# Side chains at the interface: a minibinder for a DUF3127 protein

Our target is a bacterial DUF3127 domain-containing protein, or possibly one domain of it: MEIQGKVIAVLAPREGTSKTGNPWKVQEYVIETEEQYPKKMCFEIFGNDRISQFASMLVVGNTVKVSFDIDARQWNDRWFNSIRAWKVELPMQEPMAEIPPQAIPEPFPPAQPEAAATGESTDDLPF

We start from this 67-residue minibinder: SNYSSSEAFYRLMQSYIDEYERELHALQARGAGRAAIDALDDRYFAKIKREGPDGMAPYMKDKVYRQ

Co-folded model of the target and the binder:
Amino acid sequence: MEIQGKVIAVLAPREGTSKTGNPWKVQEYVIETEEQYPKKMCFEIFGNDRISQFASMLVVGNTVKVSFDIDARQWNDRWFNSIRAWKVELPMQEPMAEIPPQAIPEPFPPAQPEAAATGESTDDLPF
Amino acid sequence: SNYSSSEAFYRLMQSYIDEYERELHALQARGAGRAAIDALDDRYFAKIKREGPDGMAPYMKDKVYRQ
Repeated sequence: MEIQGKVIAVLAPREGTSKTGNPWKVQEYVIETEEQYPKKMCFEIFGNDRISQFASMLVVGNTVKVSFDIDARQWNDRWFNSIRAWKVELPMQEPMAEIPPQAIPEPFPPAQPEAAATGESTDDLPF
Repeated sequence: SNYSSSEAFYRLMQSYIDEYERELHALQARGAGRAAIDALDDRYFAKIKREGPDGMAPYMKDKVYRQ
């Protein structure tokens, strides 16, 4: 699943170690979609390597595209969601194709080169 | 992958949740009330704190009860 939005919050990471000494880390972020009725999504990234990999993109104010998995689990008398991102990238939008094409002078070779139409075939003949 | 030990953390957490869900559903099938379910909750957070990675129990408690 993917959603594009502007980063509006970067929350403090949580981290620790397993009993065998293996480190773990998770950090949460919030983006807000840029559509007529904006929505916010709080998601998490697991792993120091991934968090470091995406840190320069996940800055408040940046627009990003986030790829994520969702799941819900039950605990006690409630359900809770997990929204885990596995990829963050800069959007590919704002293509220069939005520059008005009319600024590009029509490469129309006019419908016909004059030569083709007349055919200089002047086979006119001597006359 | 680049998330080996954090992914292992996540997967272990999921296995605790799987185990908890099986016990929860068994209590519900017997018509157990709120007190039994709350006791199961407390027992599992204590188990995770005792056996699991440092920080997993508070992380899970925050995820579950923050909503």

The site is built mostly from the target's strands. It offers aromatic surfaces at Trp24, Phe46, Trp75 and Phe80, among charged residues such as Arg14, Glu44 and Arg73. The binder meets it with three helices and a loop. Every structure and outcome you will meet here is computed rather than measured.

Each trial is compared with the working design, meaning the best so far, and only improvements carry forward.

## 1. Glutamate in place of Arg66

We begin on the binder's third helix, where Arg66 forms a salt bridge with target Glu28 but lies near the positive target Arg14. Against the target, glutamate makes for a worse predicted binder. It finds no lasting contact, so the bridge was probably worth more than any relief from repulsion.

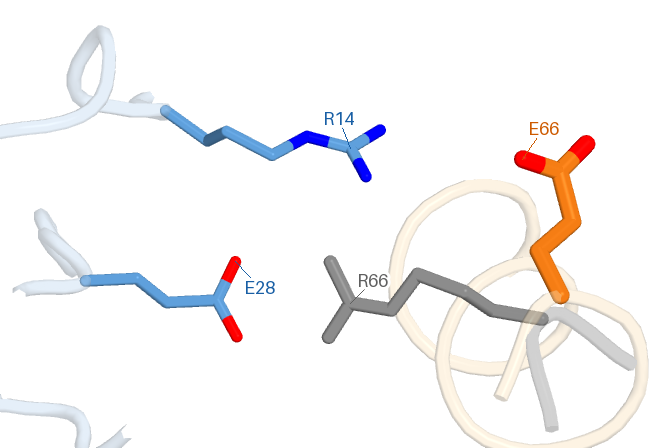
Glutamate (orange) in place of Arg66 (gray), with target Arg14 and Glu28 (blue). Each close-up shows one of several predicted models, with close polar atoms joined by dashes; the discussion ignores those that don't recur across predictions.

## 2. Tyrosine in place of Asp54

In the binder's loop, Asp54 uses its backbone to hydrogen-bond with target Thr17 and Trp24. For tyrosine, the model expects binding to fall sharply. The binder can no longer be placed with confidence, so we can only guess that this loop prefers a small acidic residue.

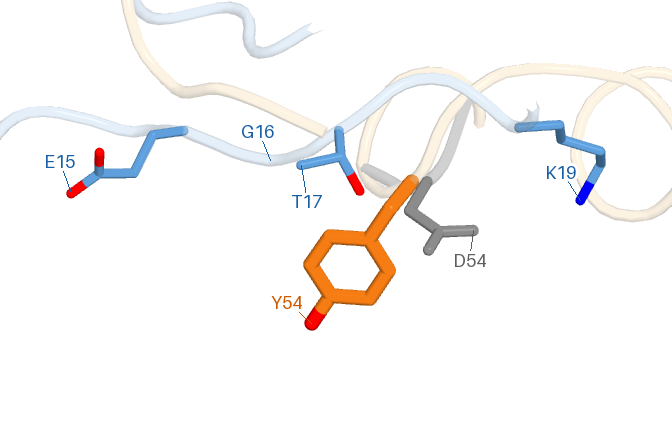
Tyrosine in place of Asp54, laid onto the earlier pose, with target Thr17 and Lys19.

## 3. Glutamate in place of Ile17, histidine in place of Phe45

Ile17, on the binder's first helix, rests against target Arg73 and Trp75, and Phe45, on the second, meets the same tryptophan. Introduced together, these substitutions are a large predicted setback. No reliable complex emerges. Polar groups may suit that aromatic surface poorly, but we cannot apportion the blame.

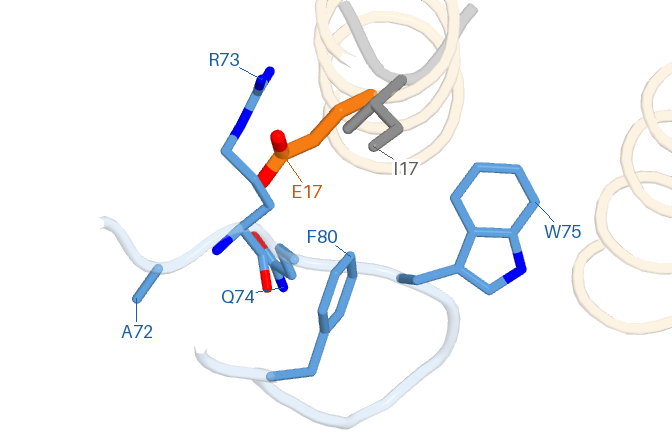
Glutamate in place of Ile17, laid onto the earlier pose, with target Arg73, Trp75 and Phe80.

## 4. Methionine in place of Asp41

On the binder's second helix, Asp41 hydrogen-bonds to target Trp75 and Asn76. Methionine makes for a worse binder in the prediction. It lies against the same residues without those bonds, which suggests that this position needs a good hydrogen-bond acceptor.

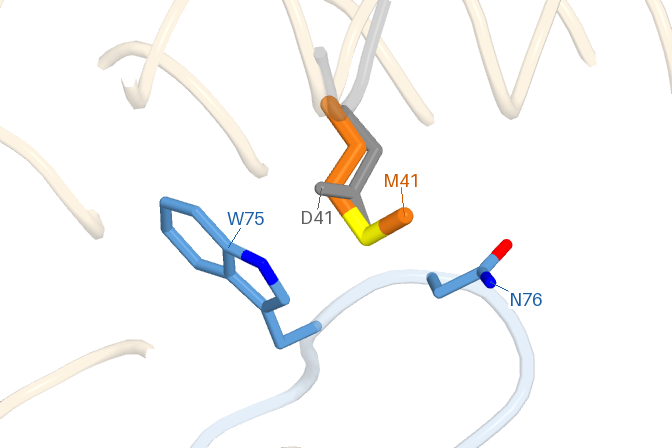
Methionine in place of Asp41, with target Trp75 and Asn76.

## 5. Methionine in place of Tyr20, tyrosine in place of Glu51

The binder's first-helix Tyr20 leans on target Trp75 and bonds to the backbone of Asn76, while its second-helix Glu51 grazes target Lys19. For this pair, binding is expected to fall steeply. There is no dependable pose to inspect. Losing the Tyr20 contacts is a plausible cause, though neither substitution is tested alone.

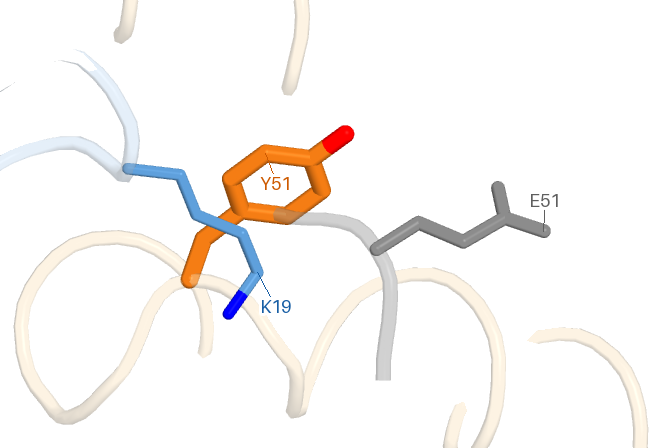
Tyrosine in place of Glu51, laid onto the earlier pose, with target Lys19.

## 6. Methionine in place of Phe9

Phe9, on the binder's first helix, sits against target Trp24 and Phe46. Introduced here, methionine is a predicted improvement, and we keep it. It touches target Ser18 and Trp24, while binder Met13 picks up target Phe46 and binder Pro53 reaches target Trp24. A flexible chain may let its neighbours settle better than a rigid ring does.

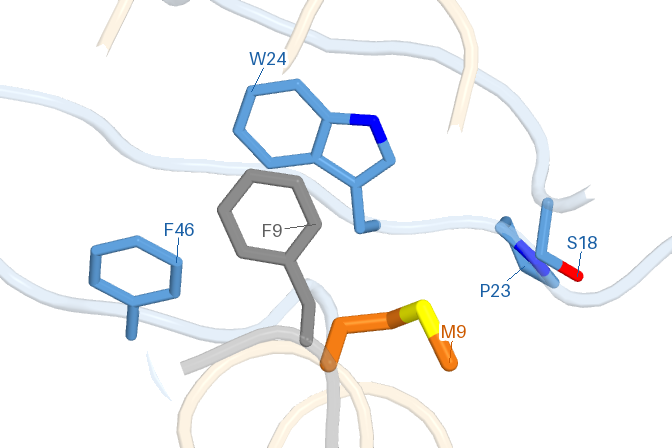
Methionine in place of Phe9, with target Ser18, Trp24 and Phe46.

## 7. Phenylalanine in place of Leu24

Farther along that helix, Leu24 contacts target Gln74. Against the target, phenylalanine makes for an essentially unchanged binder in the model, so leucine stays. The ring meets target Asn76 and Asp77, but binder Ile37 and Tyr65 lose hold of that asparagine. Gains and losses may simply cancel.

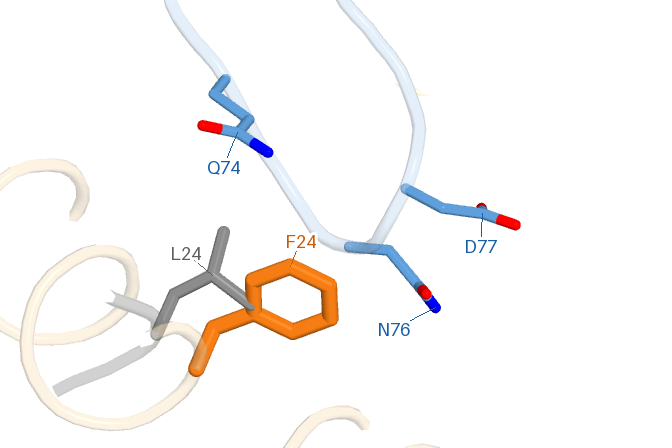
Phenylalanine in place of Leu24, with target Gln74, Asn76 and Asp77.

## 8. Leucine in place of Pro53

Back in the binder's loop, Pro53 nestles against target Ser18 and Trp24. For leucine, the model expects binding to fall a long way. It finds no convincing placement. Proline restricts the backbone, and may be holding this loop in a shape that fits the target.

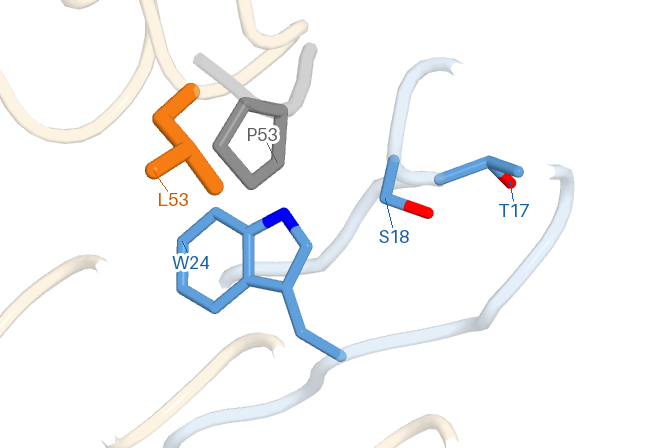
Leucine in place of Pro53, laid onto the earlier pose, with target Thr17, Ser18 and Trp24.

## 9. Lysine in place of Glu21

Glu21, on the binder's first helix, pairs with target Arg73 and hydrogen-bonds to the backbone of Gln74. This charge reversal is a setback for predicted binding. Lysine only brushes target Gln74, and the nearby arginine probably repels it.

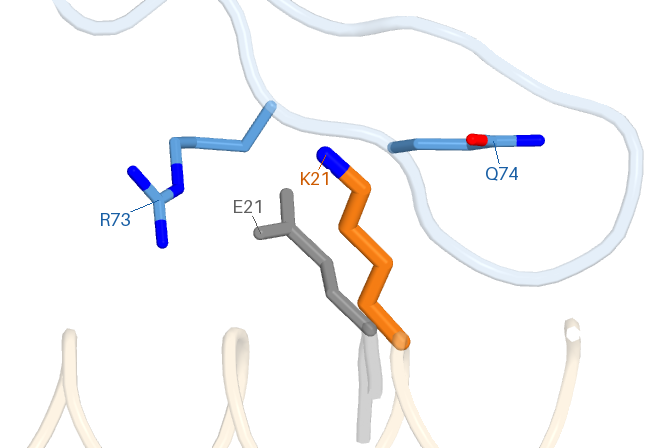
Lysine in place of Glu21, with target Arg73 and Gln74.

## 10. Glutamate in place of Asp41

We return to binder Asp41 and its hydrogen bonds with target Trp75 and Asn76. Glutamate makes for a better predicted binder and joins the working design. Unlike methionine, it keeps those bonds. Its extra reach may ease their geometry, although contacts along the binder's first helix are both gained and lost, so the cause is uncertain.

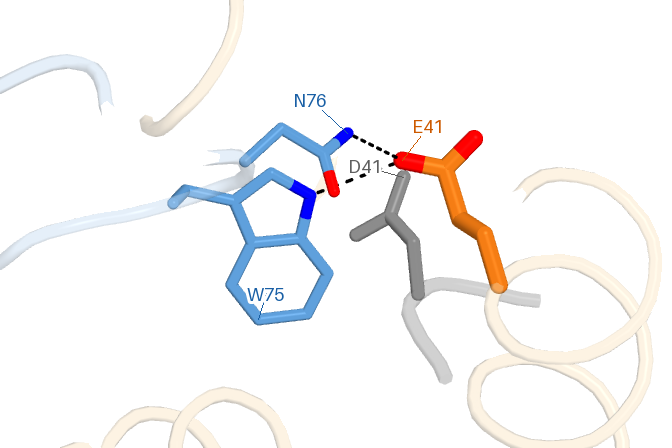
Glutamate in place of Asp41, with target Trp75 and Asn76.

## 11. Leucine in place of Asp54

By now, binder Asp54 has a salt bridge to target Lys19 alongside its backbone bonds. For leucine, the model expects binding to fall greatly. The backbone bonds survive, but the bridge goes, and contacts shift elsewhere. Taken with the tyrosine trial, this suggests that the small, charged side chain itself matters.

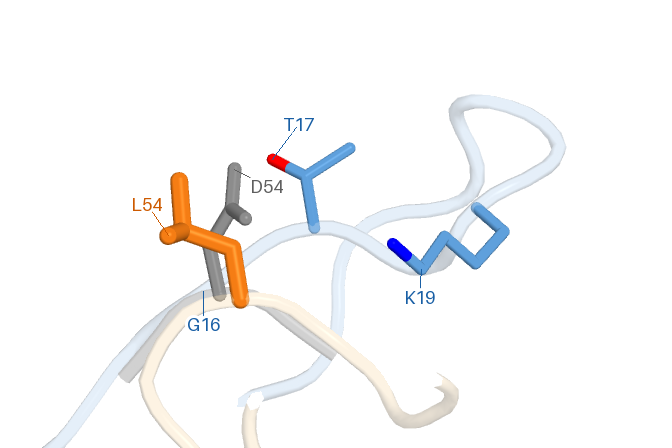
Leucine in place of Asp54, with target Gly16, Thr17 and Lys19.

## 12. Glutamate in place of Lys63, asparagine in place of Tyr65

On the binder's third helix, Lys63 pairs with target Glu44 and contacts Phe80 and Ser82. Binder Tyr65 engages target Asn76 and Arg78. Together, the substitutions are a severe setback for computed binding. No trustworthy pose remains. An acid facing target Glu44 could be responsible, but so could the loss of the tyrosine.

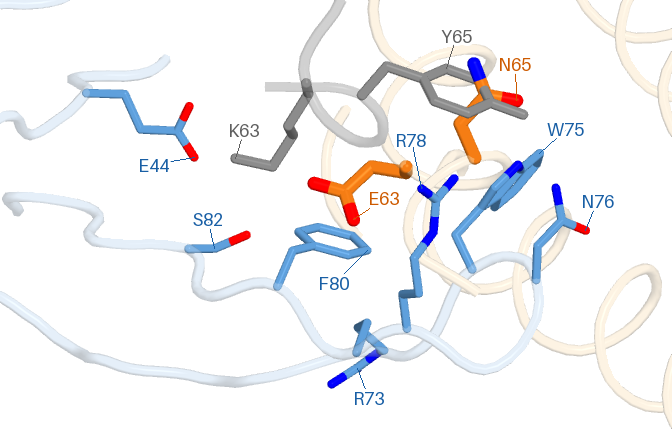
Glutamate and asparagine in place of Lys63 and Tyr65, laid onto the earlier pose, with target Glu44, Asn76, Arg78 and Phe80.

## 13. Aspartate in place of Ser6, methionine in place of Tyr44

Ser6, on the binder's first helix, skims target Phe46, Gly47 and Arg50, and Tyr44, on the second, hardly reaches target Trp75. The pair makes for a better predicted binder, and both carry forward. Aspartate meets target Gly47 and hydrogen-bonds to the backbone of Asn48 and Asp49, despite the latter's like charge. Methionine settles against target Trp75. Either substitution, or both, could explain the gain.

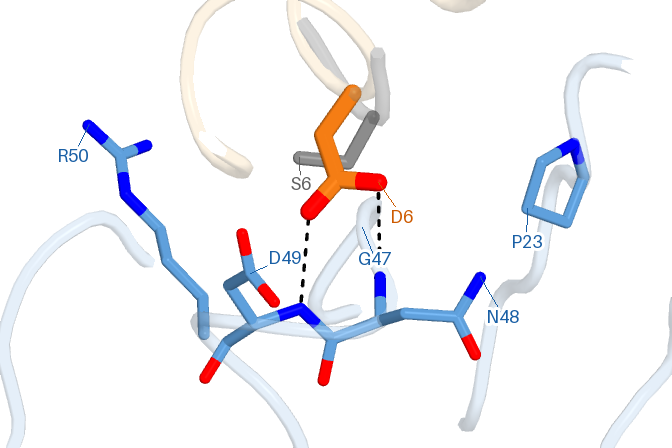
Aspartate in place of Ser6, with the old binder laid onto the new pose beside target Gly47, Asn48 and Asp49.

## 14. Glutamate in place of Asp62

Asp62, on the binder's third helix, forms a salt bridge with target Arg14. For glutamate, the model expects binding to hold, and we stay with aspartate. The bridge persists, so either length of acid seems to serve.

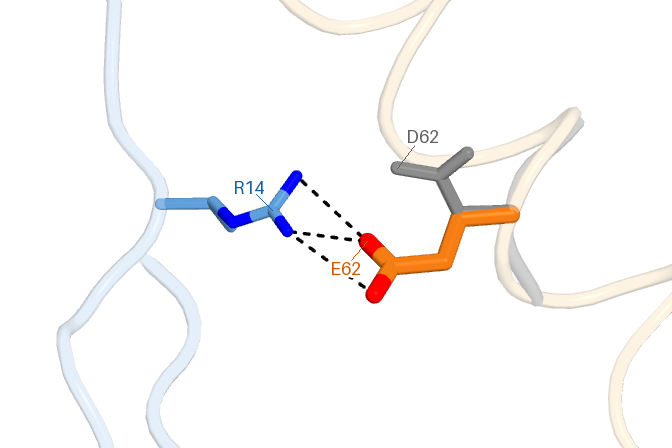
Glutamate in place of Asp62, with target Arg14.

## 15. Leucine in place of Tyr10

Tyr10, on the binder's first helix, lies against target Phe46 and Arg84. Introduced here, leucine is a roughly neutral change for predicted binding and is not kept. It touches the same partners, though binder Glu7 and Gln14 lose polar contacts. The aromatic ring appears dispensable.

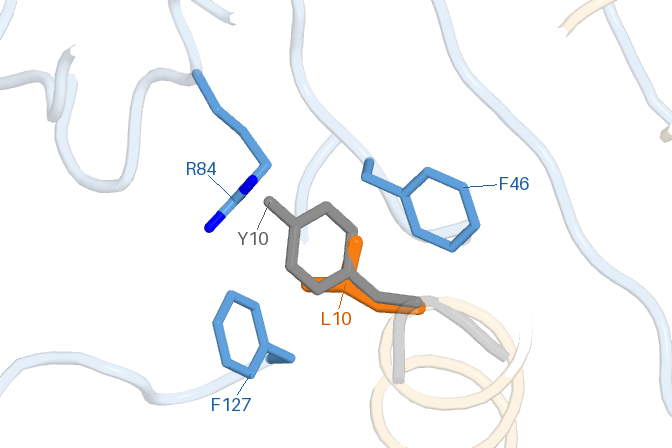
Leucine in place of Tyr10, with target Phe46 and Arg84.

## 16. Glycine in place of Asn2

Near the binder's amino terminus, Asn2 makes only glancing contact with target Asp49. Glycine makes for much the same predicted binder, so asparagine remains. The contact is still marginal, and probably contributes little either way.

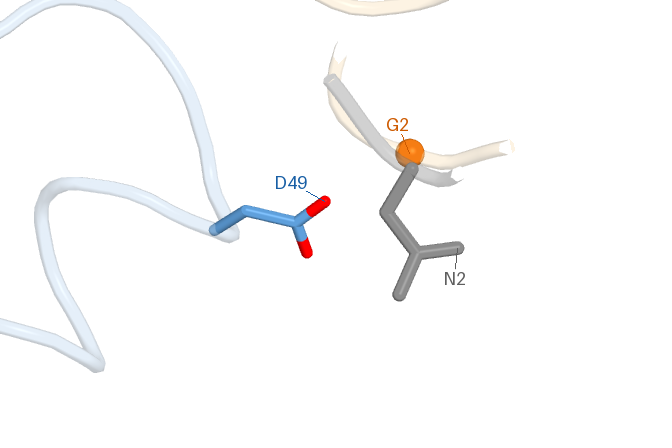
Glycine in place of Asn2, with target Asp49.

## 17. Lysine in place of Asp38

Asp38, on the binder's second helix, now just brushes target Asn76. For lysine, binding is expected to hold about level, and the working design stands. Lysine finds no stable partner, while other binder residues gain contacts with that asparagine. The reversal is probably tolerated because the aspartate was doing little.

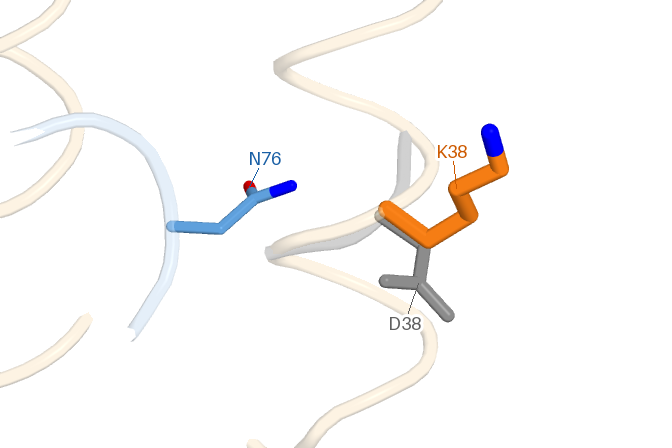
Lysine in place of Asp38, with target Asn76.

## 18. Phenylalanine in place of Ile17

In the working design, Ile17 rests on target Arg73 but no longer on Trp75. Introduced into this binder, phenylalanine is a predicted improvement, and we carry it forward. Its ring spans target Arg73, Trp75 and Phe80. It likely fills space that isoleucine left open, and an aromatic face suits both arginine and other rings.

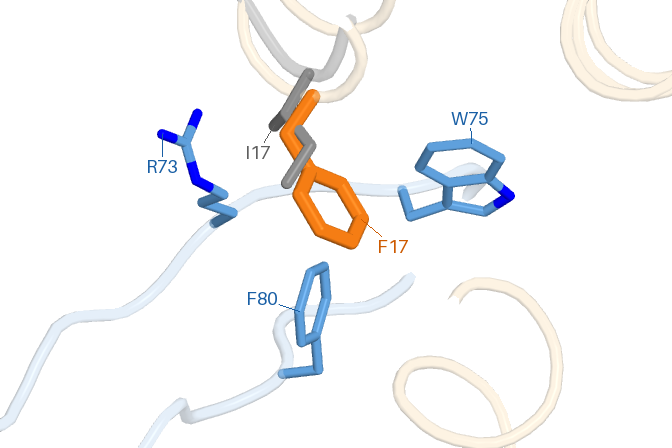
Phenylalanine in place of Ile17, with target Arg73, Trp75 and Phe80.

## 19. Tryptophan in place of Gly55

Gly55, in the binder's loop, lies just within reach of target Trp24. Tryptophan makes for a far worse predicted binder. It does contact target Trp24 and Phe46, but binder Asp6 and Met9 lose some of their packing. The bulk may displace them, or the loop may need glycine's backbone freedom.

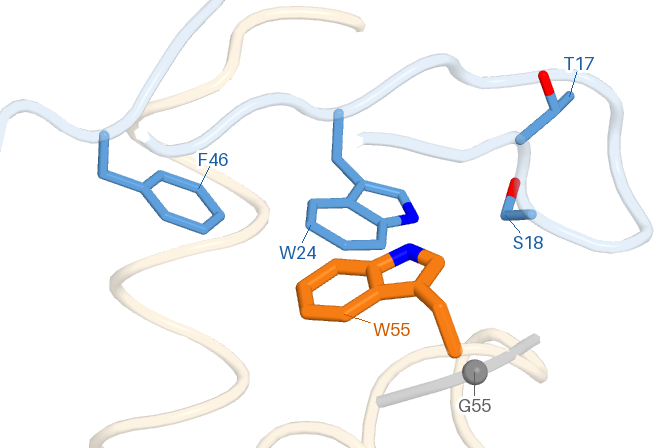
Tryptophan in place of Gly55, with the old binder laid onto the new pose beside target Trp24 and Phe46.

## What this target wants from a binder

The best design overall comes from trial 18 and carries Asp6, Met9, Phe17, Glu41 and Met44. It is predicted to bind far better than the start, with a confidently modelled interface.

Here is its sequence: SNYSSDEAMYRLMQSYFDEYERELHALQARGAGRAAIDALEDRMFAKIKREGPDGMAPYMKDKVYRQ

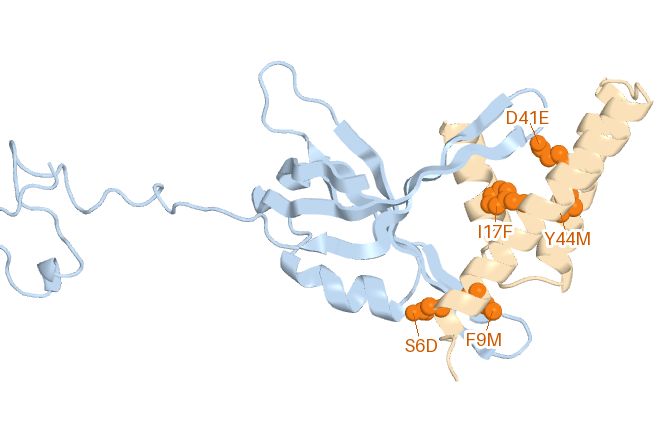
The final complex, with the target pale blue, the binder pale orange and side chains that differ from the start as orange spheres.

The predictions favor well-fitted nonpolar cover for the target's aromatic patches. Around target Trp75 and Phe80, that means a ring at binder position 17, accompanied by Tyr20, Phe45 and Val64. Around target Trp24 and Phe46, it means flexible methionine at binder position 9, with tyrosine or leucine at 10.

They also favor matched polar partners: glutamate at binder position 41 to accept hydrogen bonds, and acids at 21, 54 and 62 facing target Arg73, Lys19 and Arg14. Binder Arg66 complements target Glu28, and binder Lys63 complements target Glu44. The evidence for binder Asp6, Tyr20, Met44, Phe45, Lys63 and Tyr65 comes only from paired substitutions, so treat each with caution.

What should you avoid? The predictions argue against reversing charges in salt bridges and against trading the hydrogen bonds at position 41 for packing alone. Most consistently, they argue for preserving the binder's loop of Pro53, Asp54 and Gly55, where every larger hydrophobic residue tried brings a steep loss in predicted binding.